Side-chain changes in a minibinder against a Stenotrophomonas DinB family protein

The target was a DinB family protein from Stenotrophomonas: MNDLVELMRHKRWIDGSYLELATSATLEGKPELQRELLYWLNHIHIVDQIFYCHLIGKAHGFSSTVSDEVPEANDLRECMLDLDESLIALSEQLNSHAAAASISFRFTDGADGRMTRSQMLLHLSTHGLYHLAVSGAHLTKKGIAIPPMLLTTML

The starting minibinder had the sequence: RRYRSFFARRGADGFLDRNPYLRDFLDDQVDDFGEAGVRRLMARSPRGREILEAMRPETRDDLMLAFLEHMTHV

Co-folded model of the target and the binder:
């Protein structure tokens, strides 16, 4: 198993753990905290969708990763985990030449970007981890138990 | 290509009022670092400096929105 596949499996695990928290009885009873977690999960999912489109050479329709709306928790869980499975499958099929190939694209804020496919997958791993760690810390301040996130805990 | 701030271009009036869960989150972040601390954190990155220049946050609410934009960079 290559390192990119391991990172995408770790991403699926932490996404799944926080989606489980978002749909739990604990957060169903605390709707403002549930909305906060859903906001960050949705932001992660929007970024996942943007970069997945770049990775497979398709256009996307996003003009921003910021929005007023959060999706329903069960809908987000289904869509986000489906995309996580697609990211794992993509990483499993990616040979070293394709992984090292650069892709030119445009960020939603209008800036030009150029990244290799491996850099895109690395970014999705670190991006998701960053946001869930920050959100999790805030939930802890509000008395919510949060799931573990370390790679060594998953392995 | 020129940076295009989401909040500066869309207008940010009432956004935090419509999203009290984000206001609470951002208030806690600003309380933890202080307003000056948030500005220093943002100034350490090229993107954060671009956001500060584009948005020119003057109020605490402005600063919370600038920080949110920094955090939501792709």
């Amino acid at each position: 198993m290559n390192d990119l596949v391991e990172l995408m499996r770790h991403k699926r695990w932490i996404d799944g753990s926080y989606l489980e928290l978002a749909t739990s009885a604990t957060l169903e009873g605390k709707p403002e905290l549930q909305r906060e977690l859903l906001y960050w999960l949705n932001h992660i999912h929007i970024v996942d969708q943007i970069f997945y489109c770049h990775l497979i050479g398709k256009a996307h329709g996003f003009s921003s990763t910021v929005s007023d709306e959060v999706p329903e928790a069960n809908d987000l869980r289904e869509c986000m985990l489906d995309l996580d499975e697609s990211l794992i499958a993509l990483s499993e099929q990616l040979n070293s030449h394709a992984a090292a190939a650069s892709i030119s694209f445009r960020f939603t804020d209008g800036a030009d970007g150029r990244m290799t496919r491996s850099q895109m997958l690395l970014h999705l791993s670190t991006h998701g981890l960053y946001h869930l760690a920050v959100s999790g810390a805030h939930l802890t301040k509000k008395g919510i138990a949060i799931p573990p996130m370390l790679l060594t805990t998953m392995l | 290509r020129r940076y295009r701030s989401f909040f500066a271009r869309r207008g940010a009036d009432g956004f935090l009022d419509r999203n009290p869960y984000l206001r609470d989150f951002l208030d806690d972040q600003v309380d933890d670092f202080g307003e000056a601390g948030v500005r220093r954190l943002m100034a350490r990155s090229p993107r954060g400096r671009e956001i500060l220049e584009a948005m020119r946050p003057e109020t605490r609410d402005d600063l919370m929105l600038a920080f949110l934009e920094h955090m939501t960079h792709v």

All structures and effects on binding described here came from computation, and none was measured.

In the first round, the L22A variant, altered in binder helix 1, was predicted to bind less strongly than the starting design. L22 had rested against target Y39, and with alanine there the binder could not be placed reliably. A methyl group was probably too short to cover the aromatic ring. The starting sequence remained the working design.

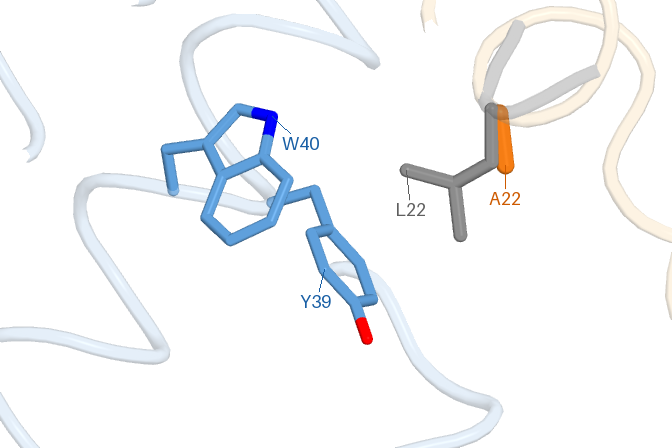
L22A beside target Y39 and W40, with the old side chain in gray, the new one in orange and target residues in blue. Here and below, any dashes link polar atoms that lie close in one sampled model; the text follows the consensus of the predictions, so the two can differ.

Round 2 combined R1S, R4V and F6L in the N-terminal loop with F25I in helix 1, and the variant was predicted to bind far worse. The original loop residues had touched target S64, V66, R106, D109 and G110, while F25 had sat among target E36, W40, V134 and H138. No dependable model of the complex emerged, and the loss could not be assigned to one mutation.

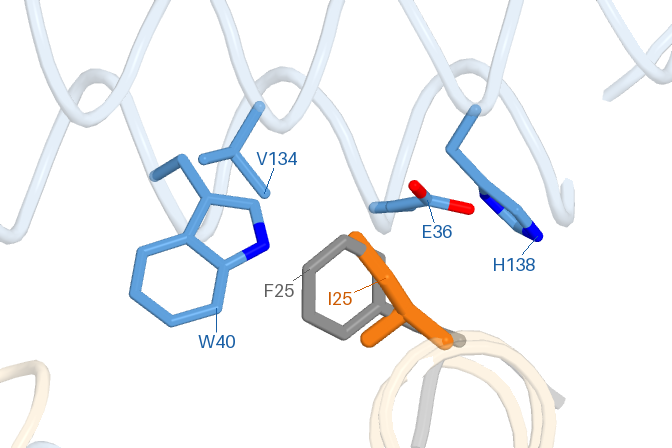
F25I with target E36, W40, V134 and H138.

In round 3, the C-terminal V74Y mutant was expected to bind more avidly than the working design. Tyrosine kept valine's contacts with target V47, F51, T65 and F107 and extended to I50 and T108. It formed a hydrogen bond to the T108 backbone, as did binder R4, and its own backbone bonded to target H123. The larger ring apparently filled this mostly hydrophobic pocket better while offering a polar group. V74Y was carried forward.

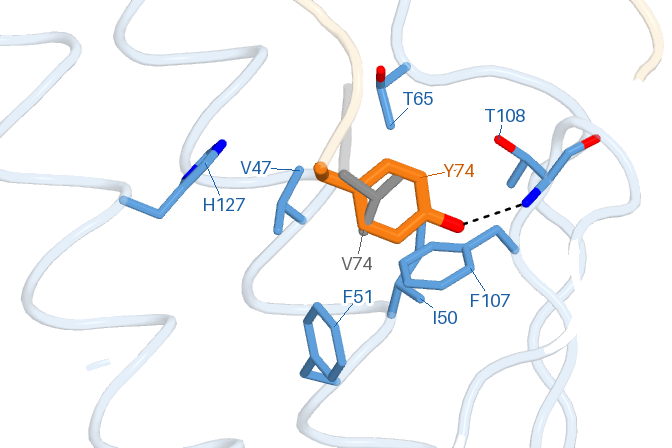
V74Y among target V47, I50, F51, T65, F107 and T108.

Round 4 introduced R4I, L22Y, F25R and Y74F, which the calculations placed far below the working design. No trustworthy binding arrangement was found. F25R put a charge where a ring had met target W40 and V134, L22Y added bulk beside target Y39, and Y74F removed a hydroxyl near target T108. Any of these, or the change to binder R4 beside target D109, might have contributed.

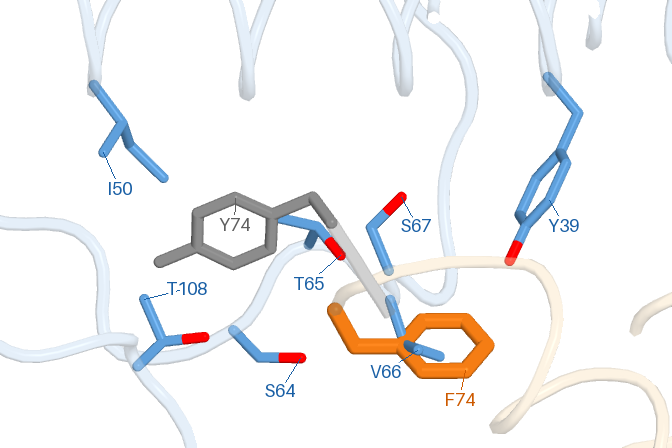
Y74F, with the variant laid onto the earlier design's pose, near target Y39, I50, T65, V66 and T108.

In round 5, the F25N variant was predicted to bind far less strongly than the working design. Of phenylalanine's four target partners, asparagine retained only H138, losing E36, W40 and V134. Nearby, binder Y21 lost target R35 and Y39, although binder N19 gained a hydrogen bond to R35. A small polar amide seemed unable to replace the broad nonpolar face that seated helix 1.

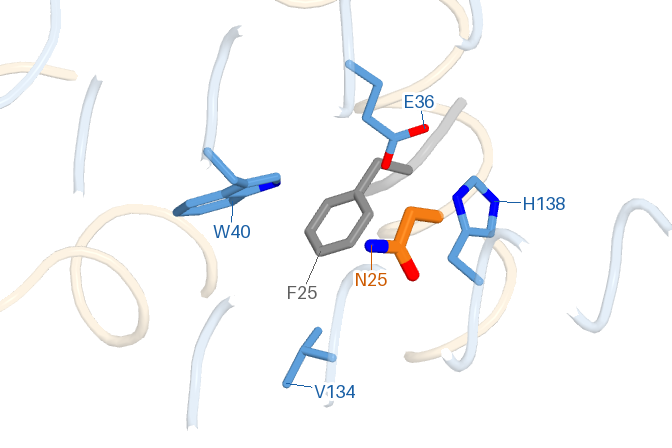
F25N with target E36, W40, V134 and H138.

The F6N variant of round 6 bound the target better in the prediction. In the N-terminal loop, F6 had lain against target S64 and V66, whereas asparagine only grazed S64, and binder R4 lost its hydrogen bonds to target T108 and D109. A polar residue may have suited this largely polar target loop, but the contacts did not explain the gain. F6N joined V74Y in the working design.

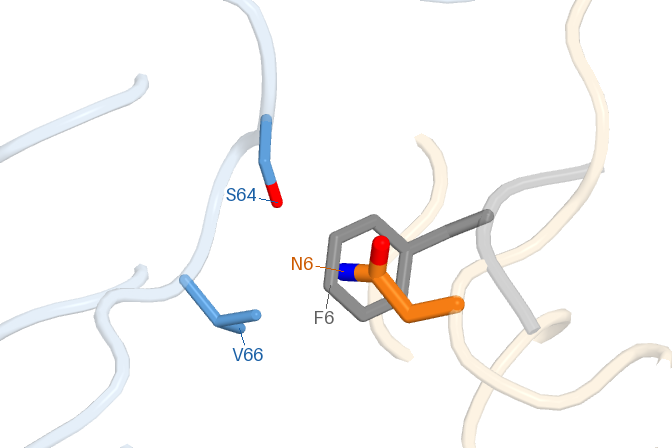
F6N beside target S64 and V66.

In round 7, the mutant carrying Y21E, L22I and D28Y in helix 1 and M71S in helix 4 was expected to bind far less avidly. Its position on the target was uncertain. Y21E brought an acid to a site flanked by target E32 and E36, and M71S removed a nonpolar chain from target W40 and Y130. Both were plausible costs, though neither was separated from the other mutations.

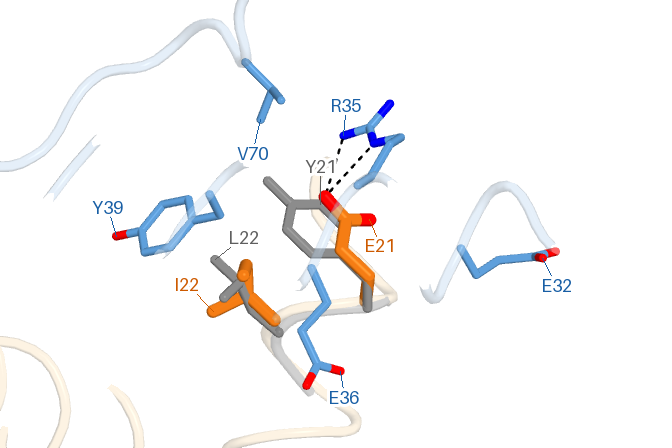
Y21E and L22I with target E32, R35, E36, Y39 and V70.

Round 8 combined Y21K, F25S, T72L and H73L, and modelling placed the variant far below the working design. Again there was no reliable complex to inspect. Two rings that had covered the target helix bearing E36, Y39 and W40 were removed together, along with the threonine beside target W40 and V66. Binder H73 had made only glancing contacts, but the share of each mutation remained unknown.

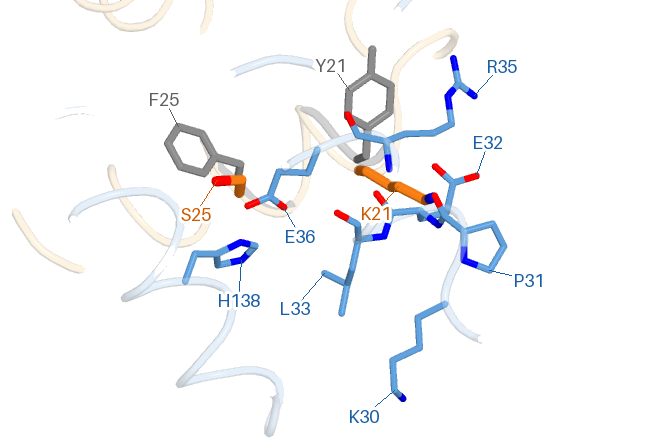
Y21K and F25S, with the variant laid onto the earlier design's pose, near target E32, L33, R35, E36 and H138.

In round 9, the variant with F7Y, D28F, F33R and E53A was predicted to bind more strongly than the working design. In the binder's N-terminal loop, Y7 made a hydrogen bond to target Y39, where phenylalanine had held no lasting contact. In helix 1, F28 gave up aspartate's salt bridge to target K141 but lay across A137, H138 and K141, a patch whose methyl group, ring and long lysine stem can accommodate an aromatic residue. Binder positions 33 and 53, in helices 1 and 3, had no stable target partner before or after.

Elsewhere, binder N6 gained hydrogen bonds to target S64 and T65, binder R4 recovered its backbone bond to target D109, and binder D32 lost its salt bridge to target K141. No single mutation could be credited, and all four were carried forward.

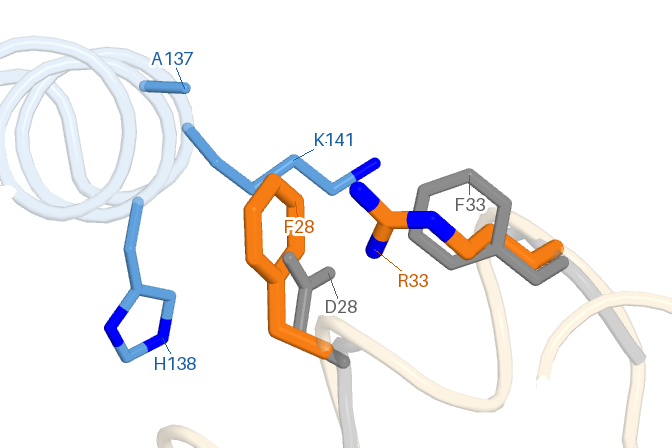
D28F and F33R, shown with target A137, H138 and K141.

The R4Y variant of round 10 was predicted to bind about as well as the working design. Arginine had touched target D109 and shared a main-chain hydrogen bond with it, whereas tyrosine made no persistent contact. This loop interaction therefore appeared to contribute little. R4 was retained.

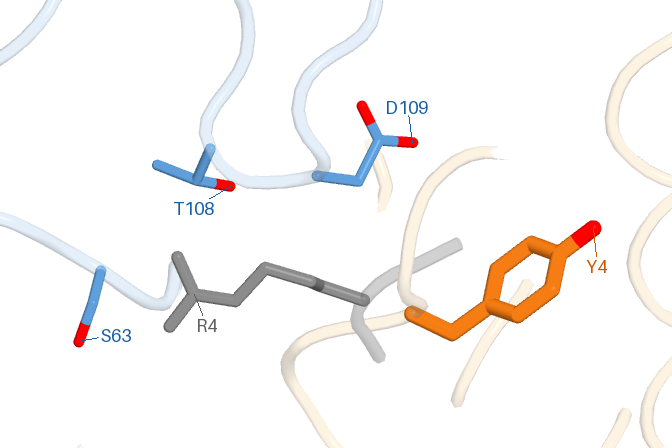
R4Y near target S63, T108 and D109.

In round 11, the L22F mutant was expected to bind far less avidly. Phenylalanine kept leucine's contact with target Y39 and added W40, but neighbouring binder Y21 lost Y39, and binder N6 lost its bond to target T65. The ring may have crowded its surroundings. Taken with L22A, this suggested that the site favored a nonpolar side chain of intermediate size.

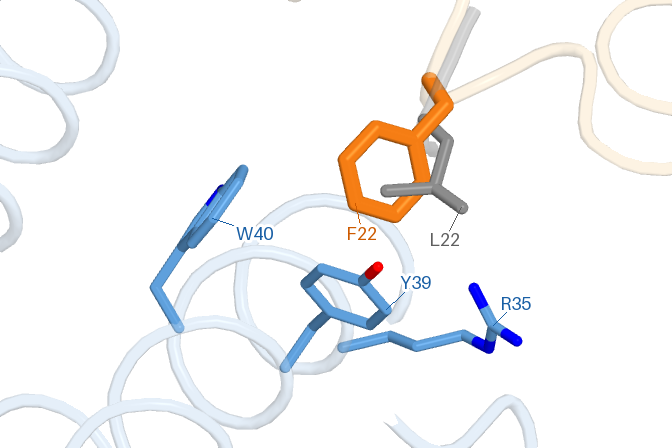
L22F beside target R35, Y39 and W40.

In round 12, the calculations placed Y21K far below the working design. Lysine still reached target R35, E36, Y39 and V70 from helix 1 but lost E32, and binder R4 and N6 lost their hydrogen bonds to the target. Despite the nearby glutamates, no salt bridge appeared. The flat ring probably served this surface better than a flexible, charged chain.

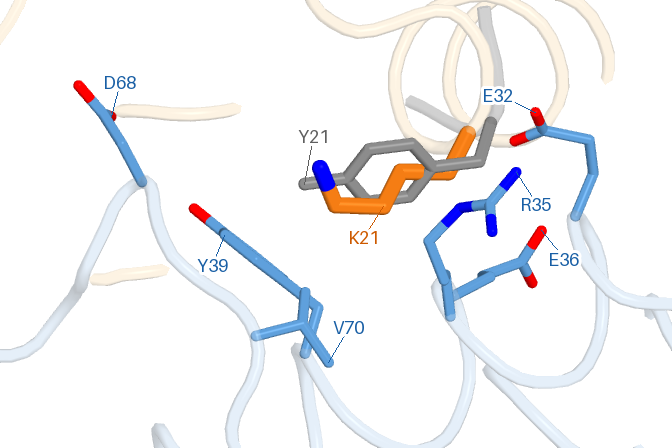
Y21K with target E32, R35, E36, Y39, D68 and V70.

In round 13, the M71F variant, altered in helix 4, was predicted to bind far less strongly. Methionine had nestled against target W40 and Y130, with its backbone hydrogen-bonded to target H131. Phenylalanine touched all three and V134 as well, but the bond disappeared and binder L68 lost target Y39. The rigid ring may have displaced the helix, at a cost that the added contacts did not repay.

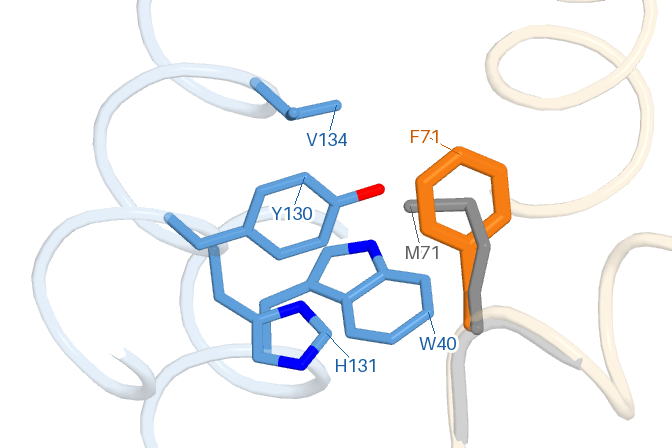
M71F among target W40, Y130, H131 and V134.

The T72R variant of round 14 bound far worse in the prediction. Arginine preserved the backbone bond from helix 4 to target T65 and the contact with V66, but lost threonine's contacts with target Y39 and W40. Hydrogen bonds from binder R4 and N6 also vanished. A long charged chain seemed a poor fit for the space that compact threonine had occupied.

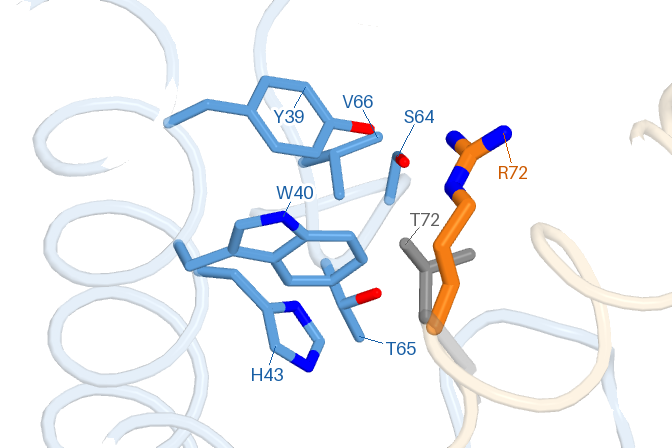
T72R with target Y39, W40, H43, S64, T65 and V66.

In round 15, the mutant combining N6F, Y21F, R60K and Y74V was expected to bind less avidly. Restoring F6 removed the hydrogen bonds to target S64 and T65, and restoring V74 gave up target I50 and T108. Binder F21 kept all of tyrosine's partners except target V70, while position 60 in helix 4 remained without a regular contact. The result agreed with rounds 3 and 6, although it isolated neither reversal.

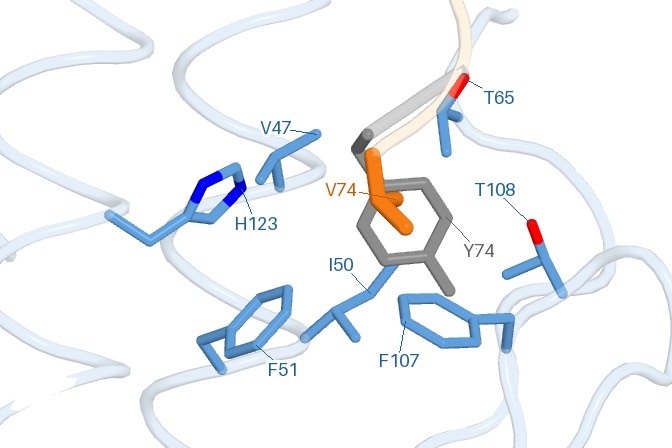
Y74V among target V47, I50, F51, T65, F107 and T108.

In round 16, modelling placed R4K level with the working design. Lysine stayed against target D109 but lacked the main-chain hydrogen bond. As with R4Y, that bond appeared dispensable, and the mutation was not adopted.

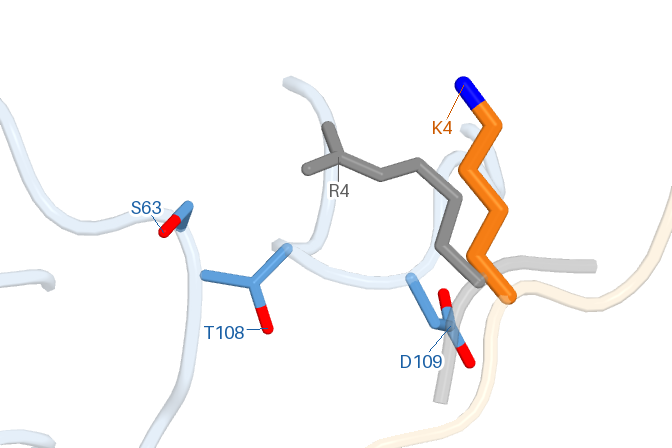
R4K near target S63, T108 and D109.

In round 17, the variant with R4D, Y7G, M71A and T72H was predicted to bind far less strongly. In the binder loop, D4 lost target D109 and G7 lost the bond to target Y39. In helix 4, A71 kept target W40 but lost Y130 and H131, while H72 preserved most of threonine's contacts and hydrogen-bonded to target Y39. The losses probably accumulated, but their separate weights were unknown.

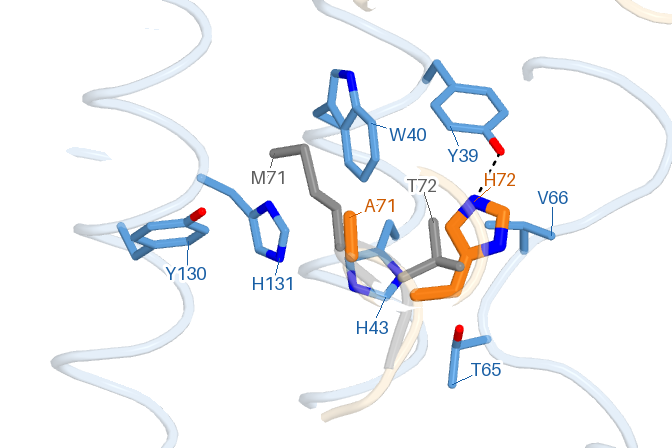
T72H and M71A with target Y39, W40, T65, V66, Y130 and H131.

The F25M variant of round 18 was predicted to bind far worse. Methionine maintained contact with target W40 and H138 but not E36 or V134, and binder Y21 lost target V70. A few new contacts elsewhere did not compensate. Together with F25N, this implied that position 25 depended on the breadth and shape of the ring as well as its hydrophobicity.

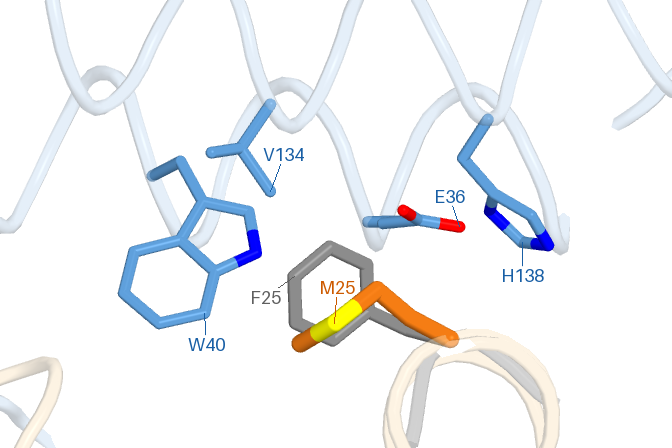
F25M with target E36, W40, V134 and H138.

The best design overall was that of round 9, which carried F6N, F7Y, D28F, F33R, E53A and V74Y. It was predicted to bind far better than the starting design, and its interface was modelled with confidence.

Its sequence was: RRYRSNYARRGADGFLDRNPYLRDFLDFQVDDRGEAGVRRLMARSPRGREILAAMRPETRDDLMLAFLEHMTHY

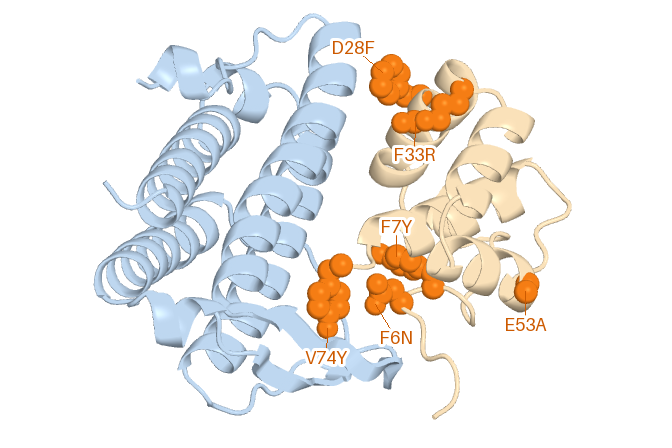
The whole final complex, with the target in pale blue, the binder in pale orange and side chains that differ from the start as orange spheres.

Taken together, the predictions favored a binder that surrounded target Y39 and W40 with closely fitted side chains from helices 1 and 4. These were an aromatic ring at binder position 21, leucine at 22, phenylalanine at 25, flexible methionine at 71 and compact threonine at 72. At position 74 they favored tyrosine over valine in the pocket lined by target V47, I50, F51 and F107, and at position 6 asparagine over phenylalanine beside target S64 and T65. A hydrogen-bonding tyrosine at 7 and a phenylalanine at 28 were supported only as part of a group, while position 4 tolerated both tyrosine and lysine.

The predictions disfavored shrinking binder L22, replacing the F25 ring with a polar or flexible chain, and placing long positive side chains at 21 or 72. They also disfavored phenylalanine at 22 or 71, even though it touched more of the target. Among the single mutations, extra bulk improved predicted binding only at the binder's C terminus, whereas around target Y39 and W40 the original side chains were preferred to every single replacement tried.